# Substitutions in a minibinder against clostridial stage III sporulation protein AG

The target is stage III sporulation protein AG from Clostridia.

Target sequence: MVAGLPVTRKNSKTAEDQNAEKTRLESRLEELLSNVEGVGEVEVIIMTGDEGNTENFSISGNNEVTGVLVAAQGAGSAVTVQNIQQAIMALFQIDANKIRIMKMK

Starting binder sequence: HKSLANKMMNELLQFKNKKIVERISKIFEGAWFLLRKKQKGSSSSSDEKLVKKIIKKVKKVLKGDLSDDEIIDKVRDIILDTFLEKFKALSN

Here is the predicted structure of the unmutated complex.
Amino acid sequence: MVAGLPVTRKNSKTAEDQNAEKTRLESRLEELLSNVEGVGEVEVIIMTGDEGNTENFSISGNNEVTGVLVAAQGAGSAVTVQNIQQAIMALFQIDANKIRIMKMK
Amino acid sequence: HKSLANKMMNELLQFKNKKIVERISKIFEGAWFLLRKKQKGSSSSSDEKLVKKIIKKVKKVLKGDLSDDEIIDKVRDIILDTFLEKFKALSN
Repeated sequence: MVAGLPVTRKNSKTAEDQNAEKTRLESRLEELLSNVEGVGEVEVIIMTGDEGNTENFSISGNNEVTGVLVAAQGAGSAVTVQNIQQAIMALFQIDANKIRIMKMK
Repeated sequence: HKSLANKMMNELLQFKNKKIVERISKIFEGAWFLLRKKQKGSSSSSDEKLVKKIIKKVKKVLKGDLSDDEIIDKVRDIILDTFLEKFKALSN
């Protein structure tokens, strides 16, 4: 019998595991937002508390989302920007000042 | 949609305190907001099915031995995945 996924340690949270979880979350959010009319293609970067602390890769146990950057094709529309911002505020329970939304070419 | 979020809250309060359940409800409302932007018009009976599916999956997480932050992370994944499946169905 083949386990479909990694046989790594059952309770470890390495820097690679945290990066994979963040990347998966970014991909899911990109898919969700791109399915909303007016948004178009989307790229999302989620910043956690350890990224605001020191180095480019962080291995801290603090997974608090401290910022979200969104680049969207439809971000030239104020309505689209407002809709994206409102959704991200609710999904991550962060204030608007931690969200950056910009137009993608 | 507010009545569906309240139904979810009431069912989940049987397992966890109000603070965690309110966070879960807000995540649900955020995803629901995006669904309403894609789906014009009033809600349908399929919305109740969606909510029941989410509640069932979330209850399994709440019965586990996870910290509050781990619960929120897993619940966000469940909600995002379930709403994404709904979005794909609406696109066809």

All structures and outcomes here are computed predictions of the interface, and none has been tested by experiment.

## Trial 1: lysine 26 to arginine, leucine 34 to isoleucine, phenylalanine 87 to tyrosine

These binder substitutions are together disfavored by the calculation, and the starting design remains the incumbent. In helix 2, Arg26 lies more firmly against the target's Gln93 than lysine does, while Ile34 keeps leucine's contacts with target Leu32, Leu33, Val36 and Ala87. In helix 4, Tyr87 gains a hydrogen bond to the backbone of target Asn35 but leaves target Leu32. Losing that nonpolar contact may cost more than the bond returns, although the substitutions cannot be separated here.

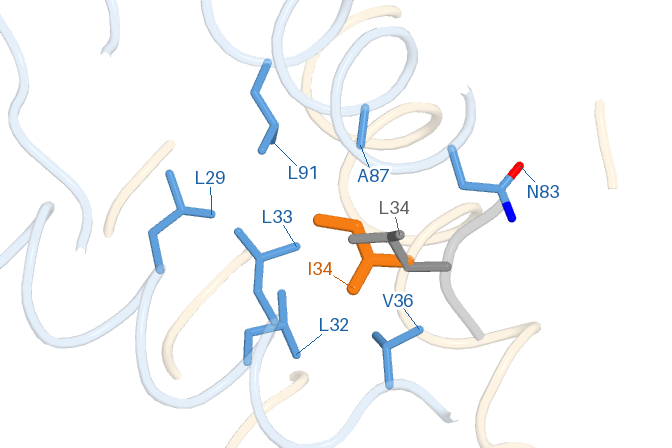
Leucine 34 to isoleucine near target Leu32, Leu33, Val36 and Ala87, with the old side chain gray, the new one orange and target residues blue. The close-ups each come from a single predicted structure, whose polar contacts are dashed; only those that persist from model to model count as bonds in the text.

## Trial 2: leucine 34 to phenylalanine

The predicted effect is negative. The ring meets the same hydrophobic target patch as leucine, but the surroundings shift: binder Ile27 loses target Leu91 and binder Phe33 loses target Gln86, while binder Leu80 gains target Leu29. The larger side chain probably fits only at its neighbors' expense.

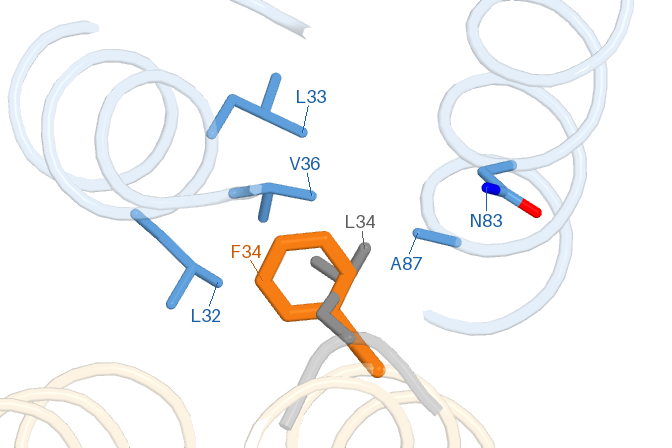
Leucine 34 to phenylalanine, with target Leu32, Leu33, Val36, Asn83 and Ala87.

## Trial 3: phenylalanine 33 to tryptophan, leucine 80 to valine, aspartate 81 to asparagine

The calculation strongly disfavors this combination and yields no reliable arrangement of the complex. In the incumbent, Phe33 of helix 2 rests on target Asn83 and Gln86. From helix 4, Leu80 contacts target Leu91 and Asp81 forms a salt bridge with target Arg28. A larger ring, a shorter aliphatic side chain and a lost charge could each contribute.

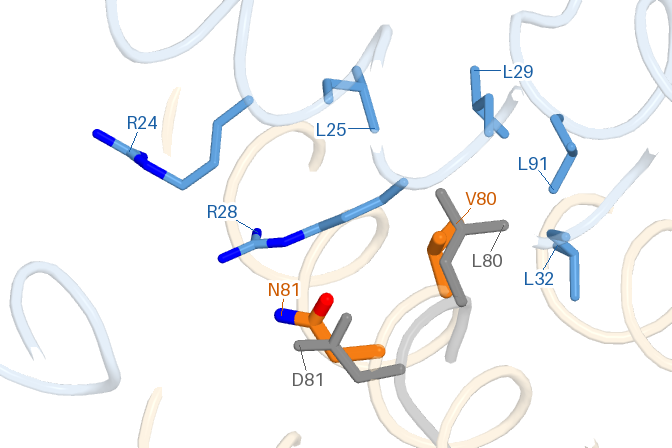
Leucine 80 to valine and aspartate 81 to asparagine, with target Leu25, Arg28, Leu32 and Leu91.

## Trial 4: phenylalanine 33 to aspartate, leucine 80 to phenylalanine, aspartate 81 to serine

Here the predicted effect is strongly negative, again without a dependable model of the complex. Aspartate puts a charge where the binder's ring covers target Asn83 and Gln86, phenylalanine adds bulk beside target Leu91, and serine cannot form the salt bridge to target Arg28. Which matters most is unresolved.

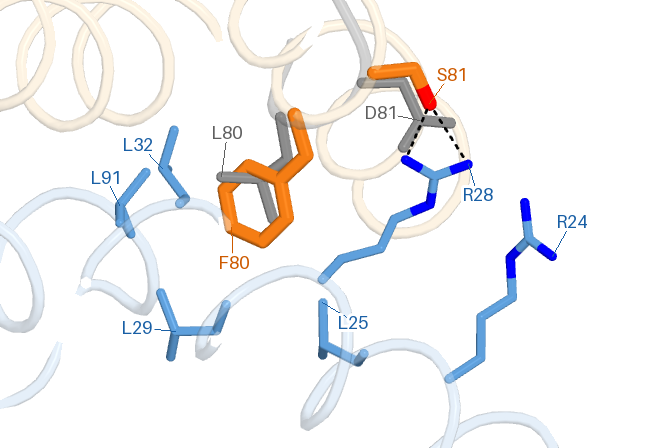
Leucine 80 to phenylalanine and aspartate 81 to serine, with target Leu25, Arg28, Leu32 and Leu91.

## Trial 5: aspartate 69 to glutamine, aspartate 77 to phenylalanine

This pair in helix 4 is favored by the calculation and becomes the incumbent. Asp77 only grazes target Leu25, whereas Phe77 lies against both Leu25 and Arg24. Position 69, previously without a stable contact, now brushes target Glu64. Elsewhere, binder Lys26, Phe33 and Arg76 gain contacts with target Gln93, Ala87 and Leu25, respectively. Covering a leucine with a ring is a plausible source of the gain, but so is removing negative charge near Glu64.

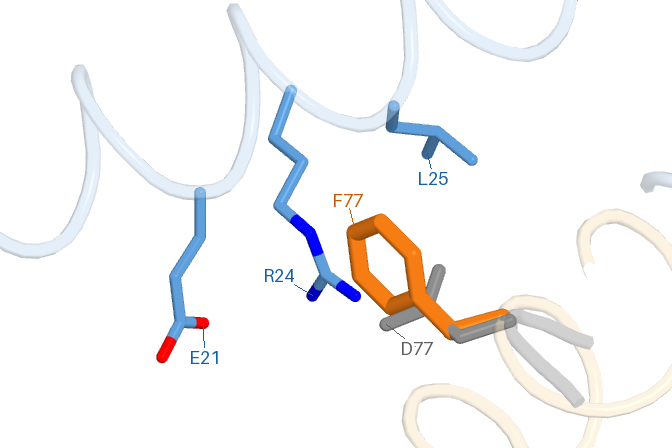
Aspartate 77 to phenylalanine, with target Glu21, Arg24 and Leu25.

## Trial 6: lysine 37 to glutamine, phenylalanine 77 to proline

The predicted effect is essentially neutral, so the incumbent stays. In helix 2, Lys37 contacts target Val36 and Asn83, of which glutamine keeps only Val36. Pro77 exchanges target Arg24 and Leu25 for Arg28, against which binder Asp81 also settles. Proline usually strains a helix, so this tolerance is surprising, and it cautions against crediting the previous gain to the ring alone.

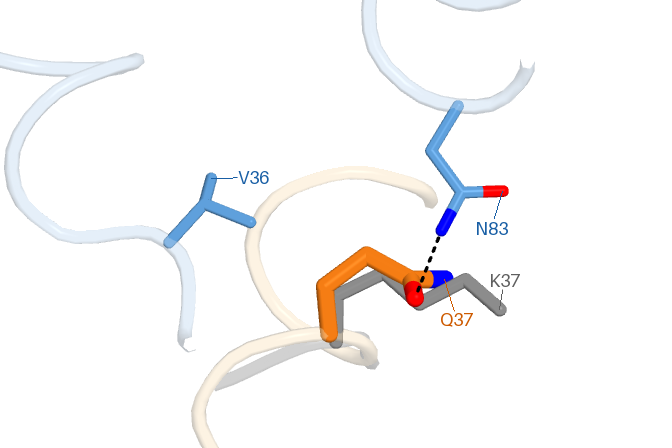
Lysine 37 to glutamine, with target Val36 and Asn83.

## Trial 7: leucine 13 to glycine

The calculation is largely indifferent to this substitution, which is not kept. Position 13 lies in the binder's helix 1 and has no lasting target contact with either residue, which probably explains the result. Binder Phe77 gains target Glu21 while binder Lys37 loses target Val36.

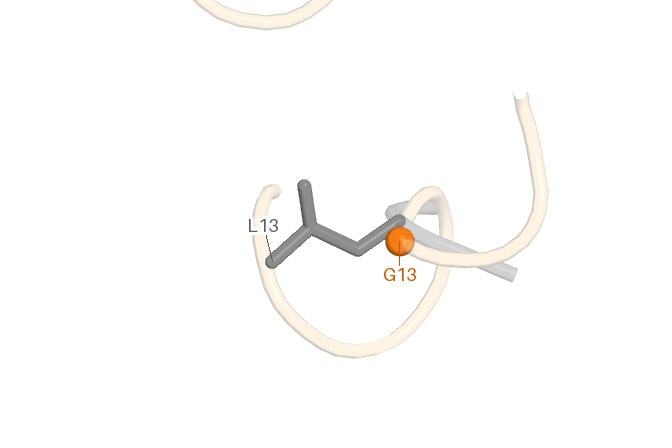
Leucine 13 to glycine, with no target residue near enough to be drawn.

## Trial 8: alanine 31 to glutamate

A large negative effect is predicted. Ala31, in the binder's helix 2, only skims target Leu91, and glutamate brings a carboxylate close to both Leu91 and Leu32. Binder Leu34 loses target Leu32 and Leu33, and binder Phe33 loses target Ala87, though binder Phe87 gains target Val36. A longer, charged side chain appears to disrupt the hydrophobic center, so even a residue with little contact can be tightly constrained.

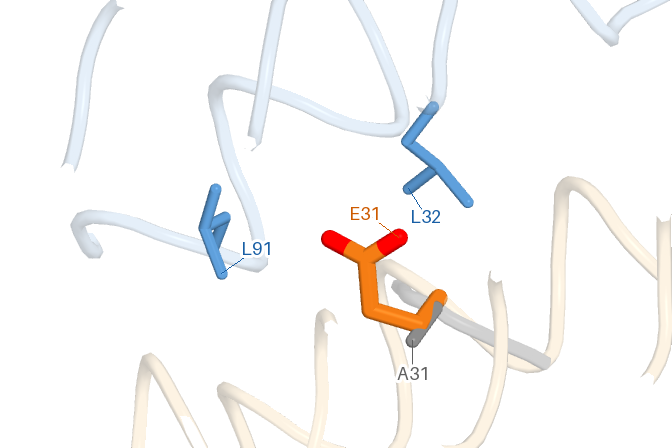
Alanine 31 to glutamate, with target Leu32 and Leu91.

## Trial 9: arginine 23 to tryptophan, phenylalanine 33 to asparagine, leucine 34 to isoleucine

These helix 2 substitutions are heavily disfavored by the calculation. Trp23 reaches target Ile59 and Ser60 and still touches Gln93, but lacks the hydrogen bonds that arginine makes to that residue. Asn33 gives up the ring's contacts with target Asn83, Gln86 and Ala87, and Ile34 no longer meets target Leu33. Polar and nonpolar interactions are lost together, so no single substitution can be blamed.

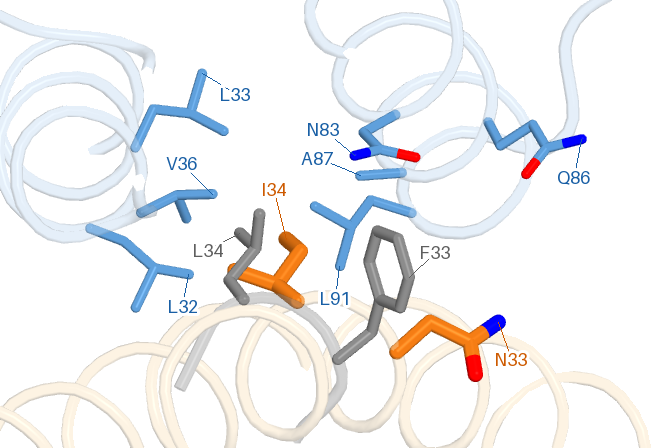
Leucine 34 to isoleucine and phenylalanine 33 to asparagine, with target Leu32, Leu33, Val36, Asn83, Gln86 and Ala87.

## Trial 10: lysine 37 to alanine, glutamate 70 to leucine

For this pair the predicted effect is negative. Ala37 scarcely reaches target Val36 and loses Asn83, and binder Phe33 slips from target Ala87. In helix 4, Leu70 makes only marginal contact with target Lys13, where glutamate has no steady partner. Shortening residue 37 may leave the edge of the hydrophobic patch uncovered, although leucine is also an unlikely match for a lysine's charge.

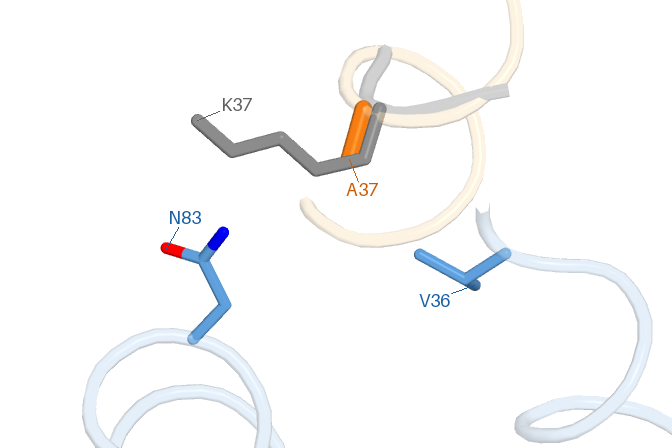
Lysine 37 to alanine, with target Val36 and Asn83.

## Trial 11: isoleucine 27 to leucine, serine 91 to lysine

The calculation disfavors the pair. Leu27, in helix 2, keeps isoleucine's contact with target Leu91. In the binder's terminal loop, Lys91 turns serine's glancing contact with target Asn35 into a closer one with a hydrogen bond. These contacts do not explain the decline.

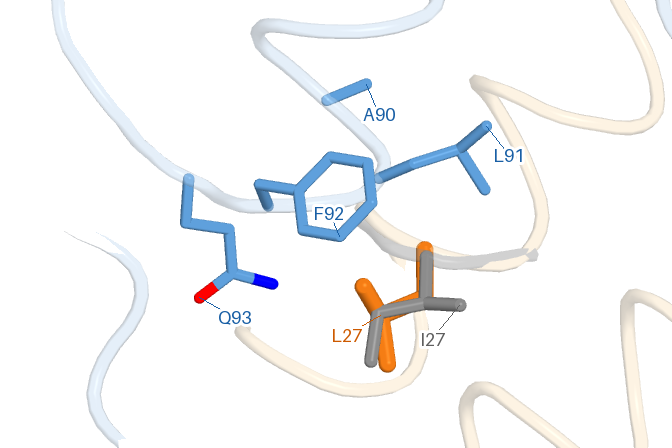
Isoleucine 27 to leucine, with target Ala90, Leu91, Phe92 and Gln93.

## Trial 12: serine 91 to threonine

No appreciable change is predicted, and serine is retained. Both small hydroxyl-bearing residues only brush target Asn35, so the added methyl group seems to find little to do at this peripheral position.

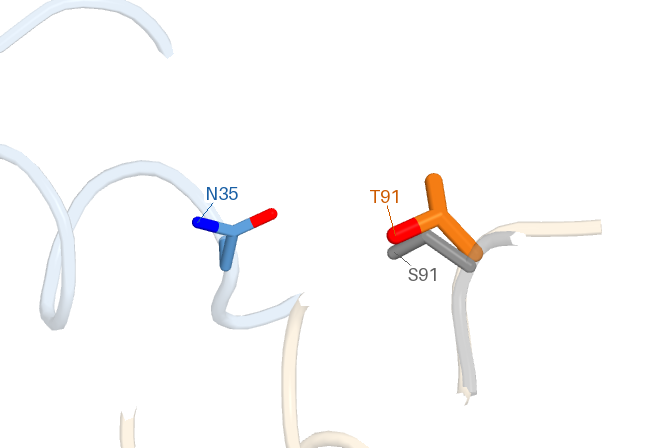
Serine 91 to threonine, with target Asn35.

## Trial 13: lysine 26 to arginine, isoleucine 27 to arginine, leucine 80 to valine

The predicted effect is severely negative, and the binder cannot be placed on the target with confidence. In the incumbent, Lys26 contacts target Gln93, while Ile27 and Leu80 meet target Leu91 from different helices. A charge at 27 and a shorter side chain at 80 would plausibly undo that hydrophobic cover, though neither is tested alone.

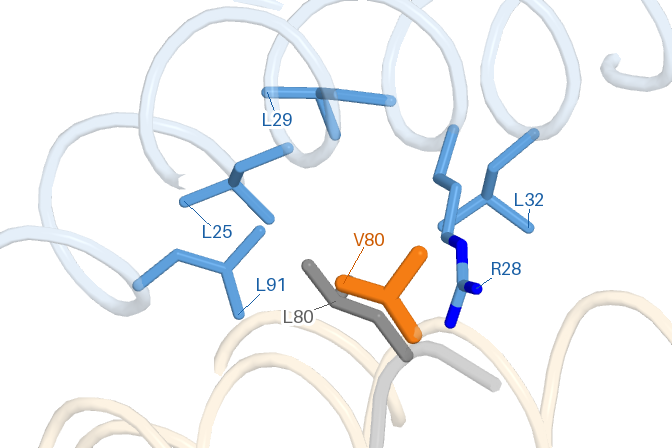
Leucine 80 to valine, with target Leu25, Arg28, Leu29, Leu32 and Leu91.

## Trial 14: phenylalanine 87 to tyrosine

On its own, this substitution is disfavored by the calculation. Tyr87 keeps phenylalanine's contacts with target Leu32 and Asn35, but the hydrogen bond of trial 1 is absent. The contacts give no clear cause. Since tyrosine fares poorly with or without that bond, its hydroxyl may be awkward to accommodate here.

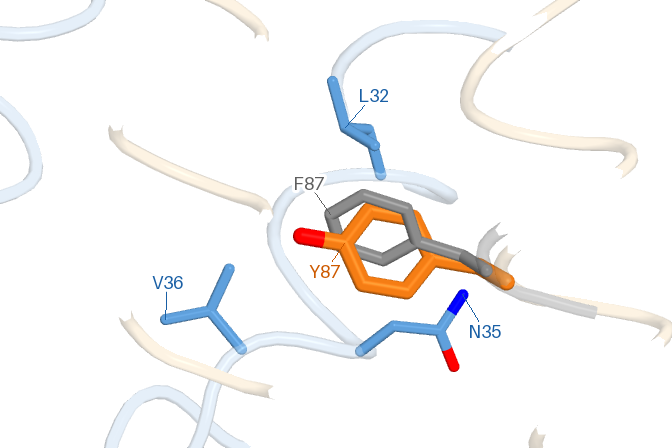
Phenylalanine 87 to tyrosine, with target Leu32, Asn35 and Val36.

## Trial 15: phenylalanine 33 to tryptophan

The calculation disfavors this substitution by a wide margin. Trp33 stays on target Asn83 and Ala87 but loses Gln86, and binder Lys26 leaves target Gln93. Helix 4 gains contacts with target Glu21 and Arg28, which do not compensate. The larger ring probably seats helix 2 less well, and may account for part of the outcome of trial 3.

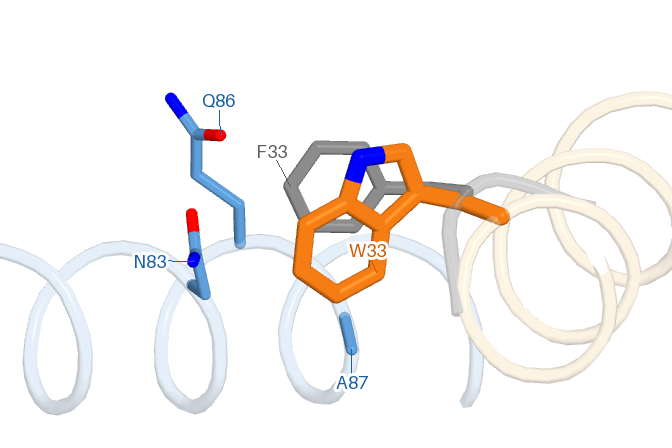
Phenylalanine 33 to tryptophan, with target Asn83, Gln86 and Ala87.

## Trial 16: phenylalanine 33 to methionine, phenylalanine 77 to tryptophan

A strongly negative effect is predicted, with no trustworthy bound structure. Flexible methionine replaces the flat ring over target Asn83, Gln86 and Ala87, and tryptophan enlarges the ring beside target Arg24 and Leu25. Suspicion falls on position 33, since every design altered there fares badly, but Trp77 may share the responsibility.

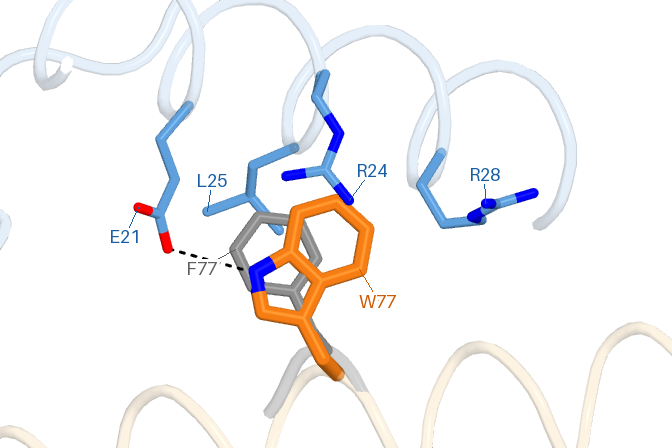
Phenylalanine 77 to tryptophan, with target Glu21, Arg24, Leu25 and Arg28.

## Trial 17: lysine 37 to leucine

The predicted effect is positive, and this design becomes the incumbent. Leu37 touches the same target residues as lysine, Val36 and Asn83, but presumably suits the valine better by offering a nonpolar surface without a charge. This reading fits the earlier designs, in which neither polar glutamine nor short alanine accompanies a gain. Binder Asp81 also settles against target Arg28, but it does so in several disfavored designs too.

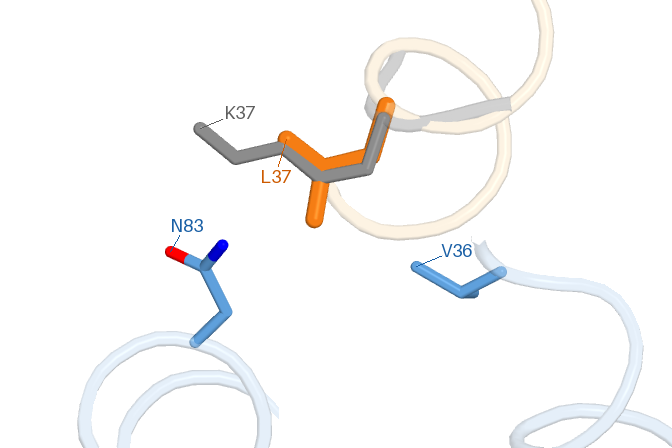
Lysine 37 to leucine, with target Val36 and Asn83.

## Trial 18: glutamate 70 to asparagine, lysine 88 to arginine, alanine 89 to lysine

These helix 4 substitutions are favored by the calculation and all pass into the new incumbent. Asn70 forms a hydrogen bond with target Lys13, which glutamate does not steadily engage. Arg88 preserves lysine's salt bridge with target Glu31, and position 89 remains without a stable target contact. The gain comes despite binder Asp73 approaching the like-charged target Glu21. The new hydrogen bond is the most visible explanation, but its contribution is not isolated.

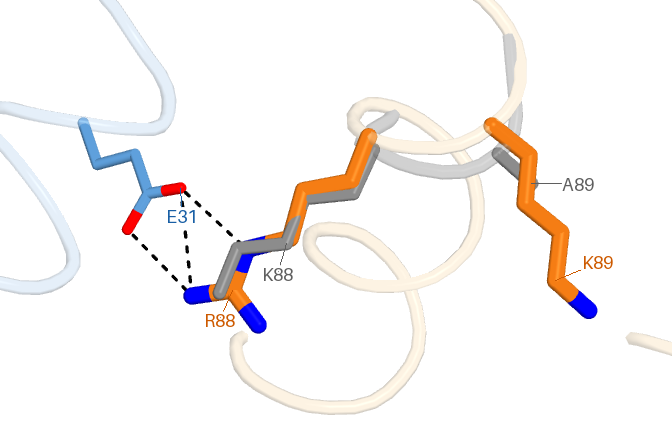
Lysine 88 to arginine and alanine 89 to lysine, with target Glu31.

## The resulting design

The best design combines the substitutions of trials 5, 17 and 18. The calculation strongly favors it over the starting design and models its interface with confidence.

Final binder sequence: HKSLANKMMNELLQFKNKKIVERISKIFEGAWFLLRLKQKGSSSSSDEKLVKKIIKKVKKVLKGDLSDQNIIDKVRFIILDTFLEKFRKLSN

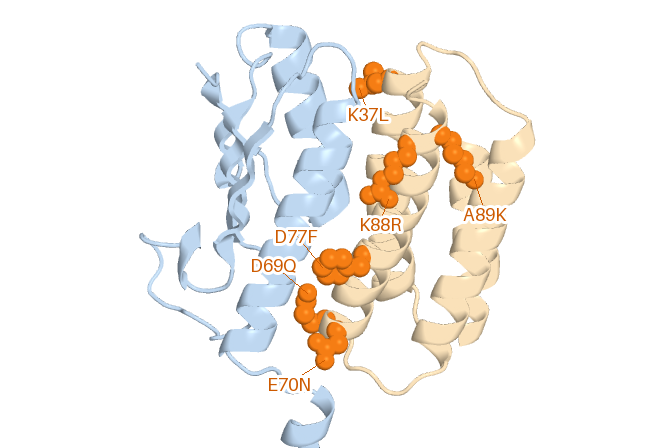
The whole final complex, with the target pale blue, the binder pale orange and side chains that differ from the start as orange spheres.

## What the target wants from a binder

The predictions favor a closely fitted hydrophobic center supplied by binder helices 2 and 4. Leu34 covers target Leu32, Leu33, Val36 and Ala87, and Leu37 extends that cover at Val36. Phe33 lies over target Asn83, Gln86 and Ala87, Ile27 and Leu80 meet target Leu91, and Leu84 and Phe87 meet target Leu32. Phe77 adds contact around target Leu25, although a ring there does not appear essential.

Around this center, the favored design places complementary polar groups. Binder Arg23 hydrogen bonds to target Gln93, Arg76 to the backbone of target Leu91, and Asn70 to target Lys13. Binder Asp81 and Arg88 form salt bridges with target Arg28 and Glu31, respectively. None of these is tested in isolation.

The clearest things to avoid are glutamate in place of the binder's small Ala31, tryptophan at 33, phenylalanine at 34 and tyrosine at 87, each disfavored on its own. Changes at 23, 27, 80 and 81 warrant caution, though they are disfavored only in combinations. Overall, the predictions favor preserving side-chain size and shape at the center while refining its edges.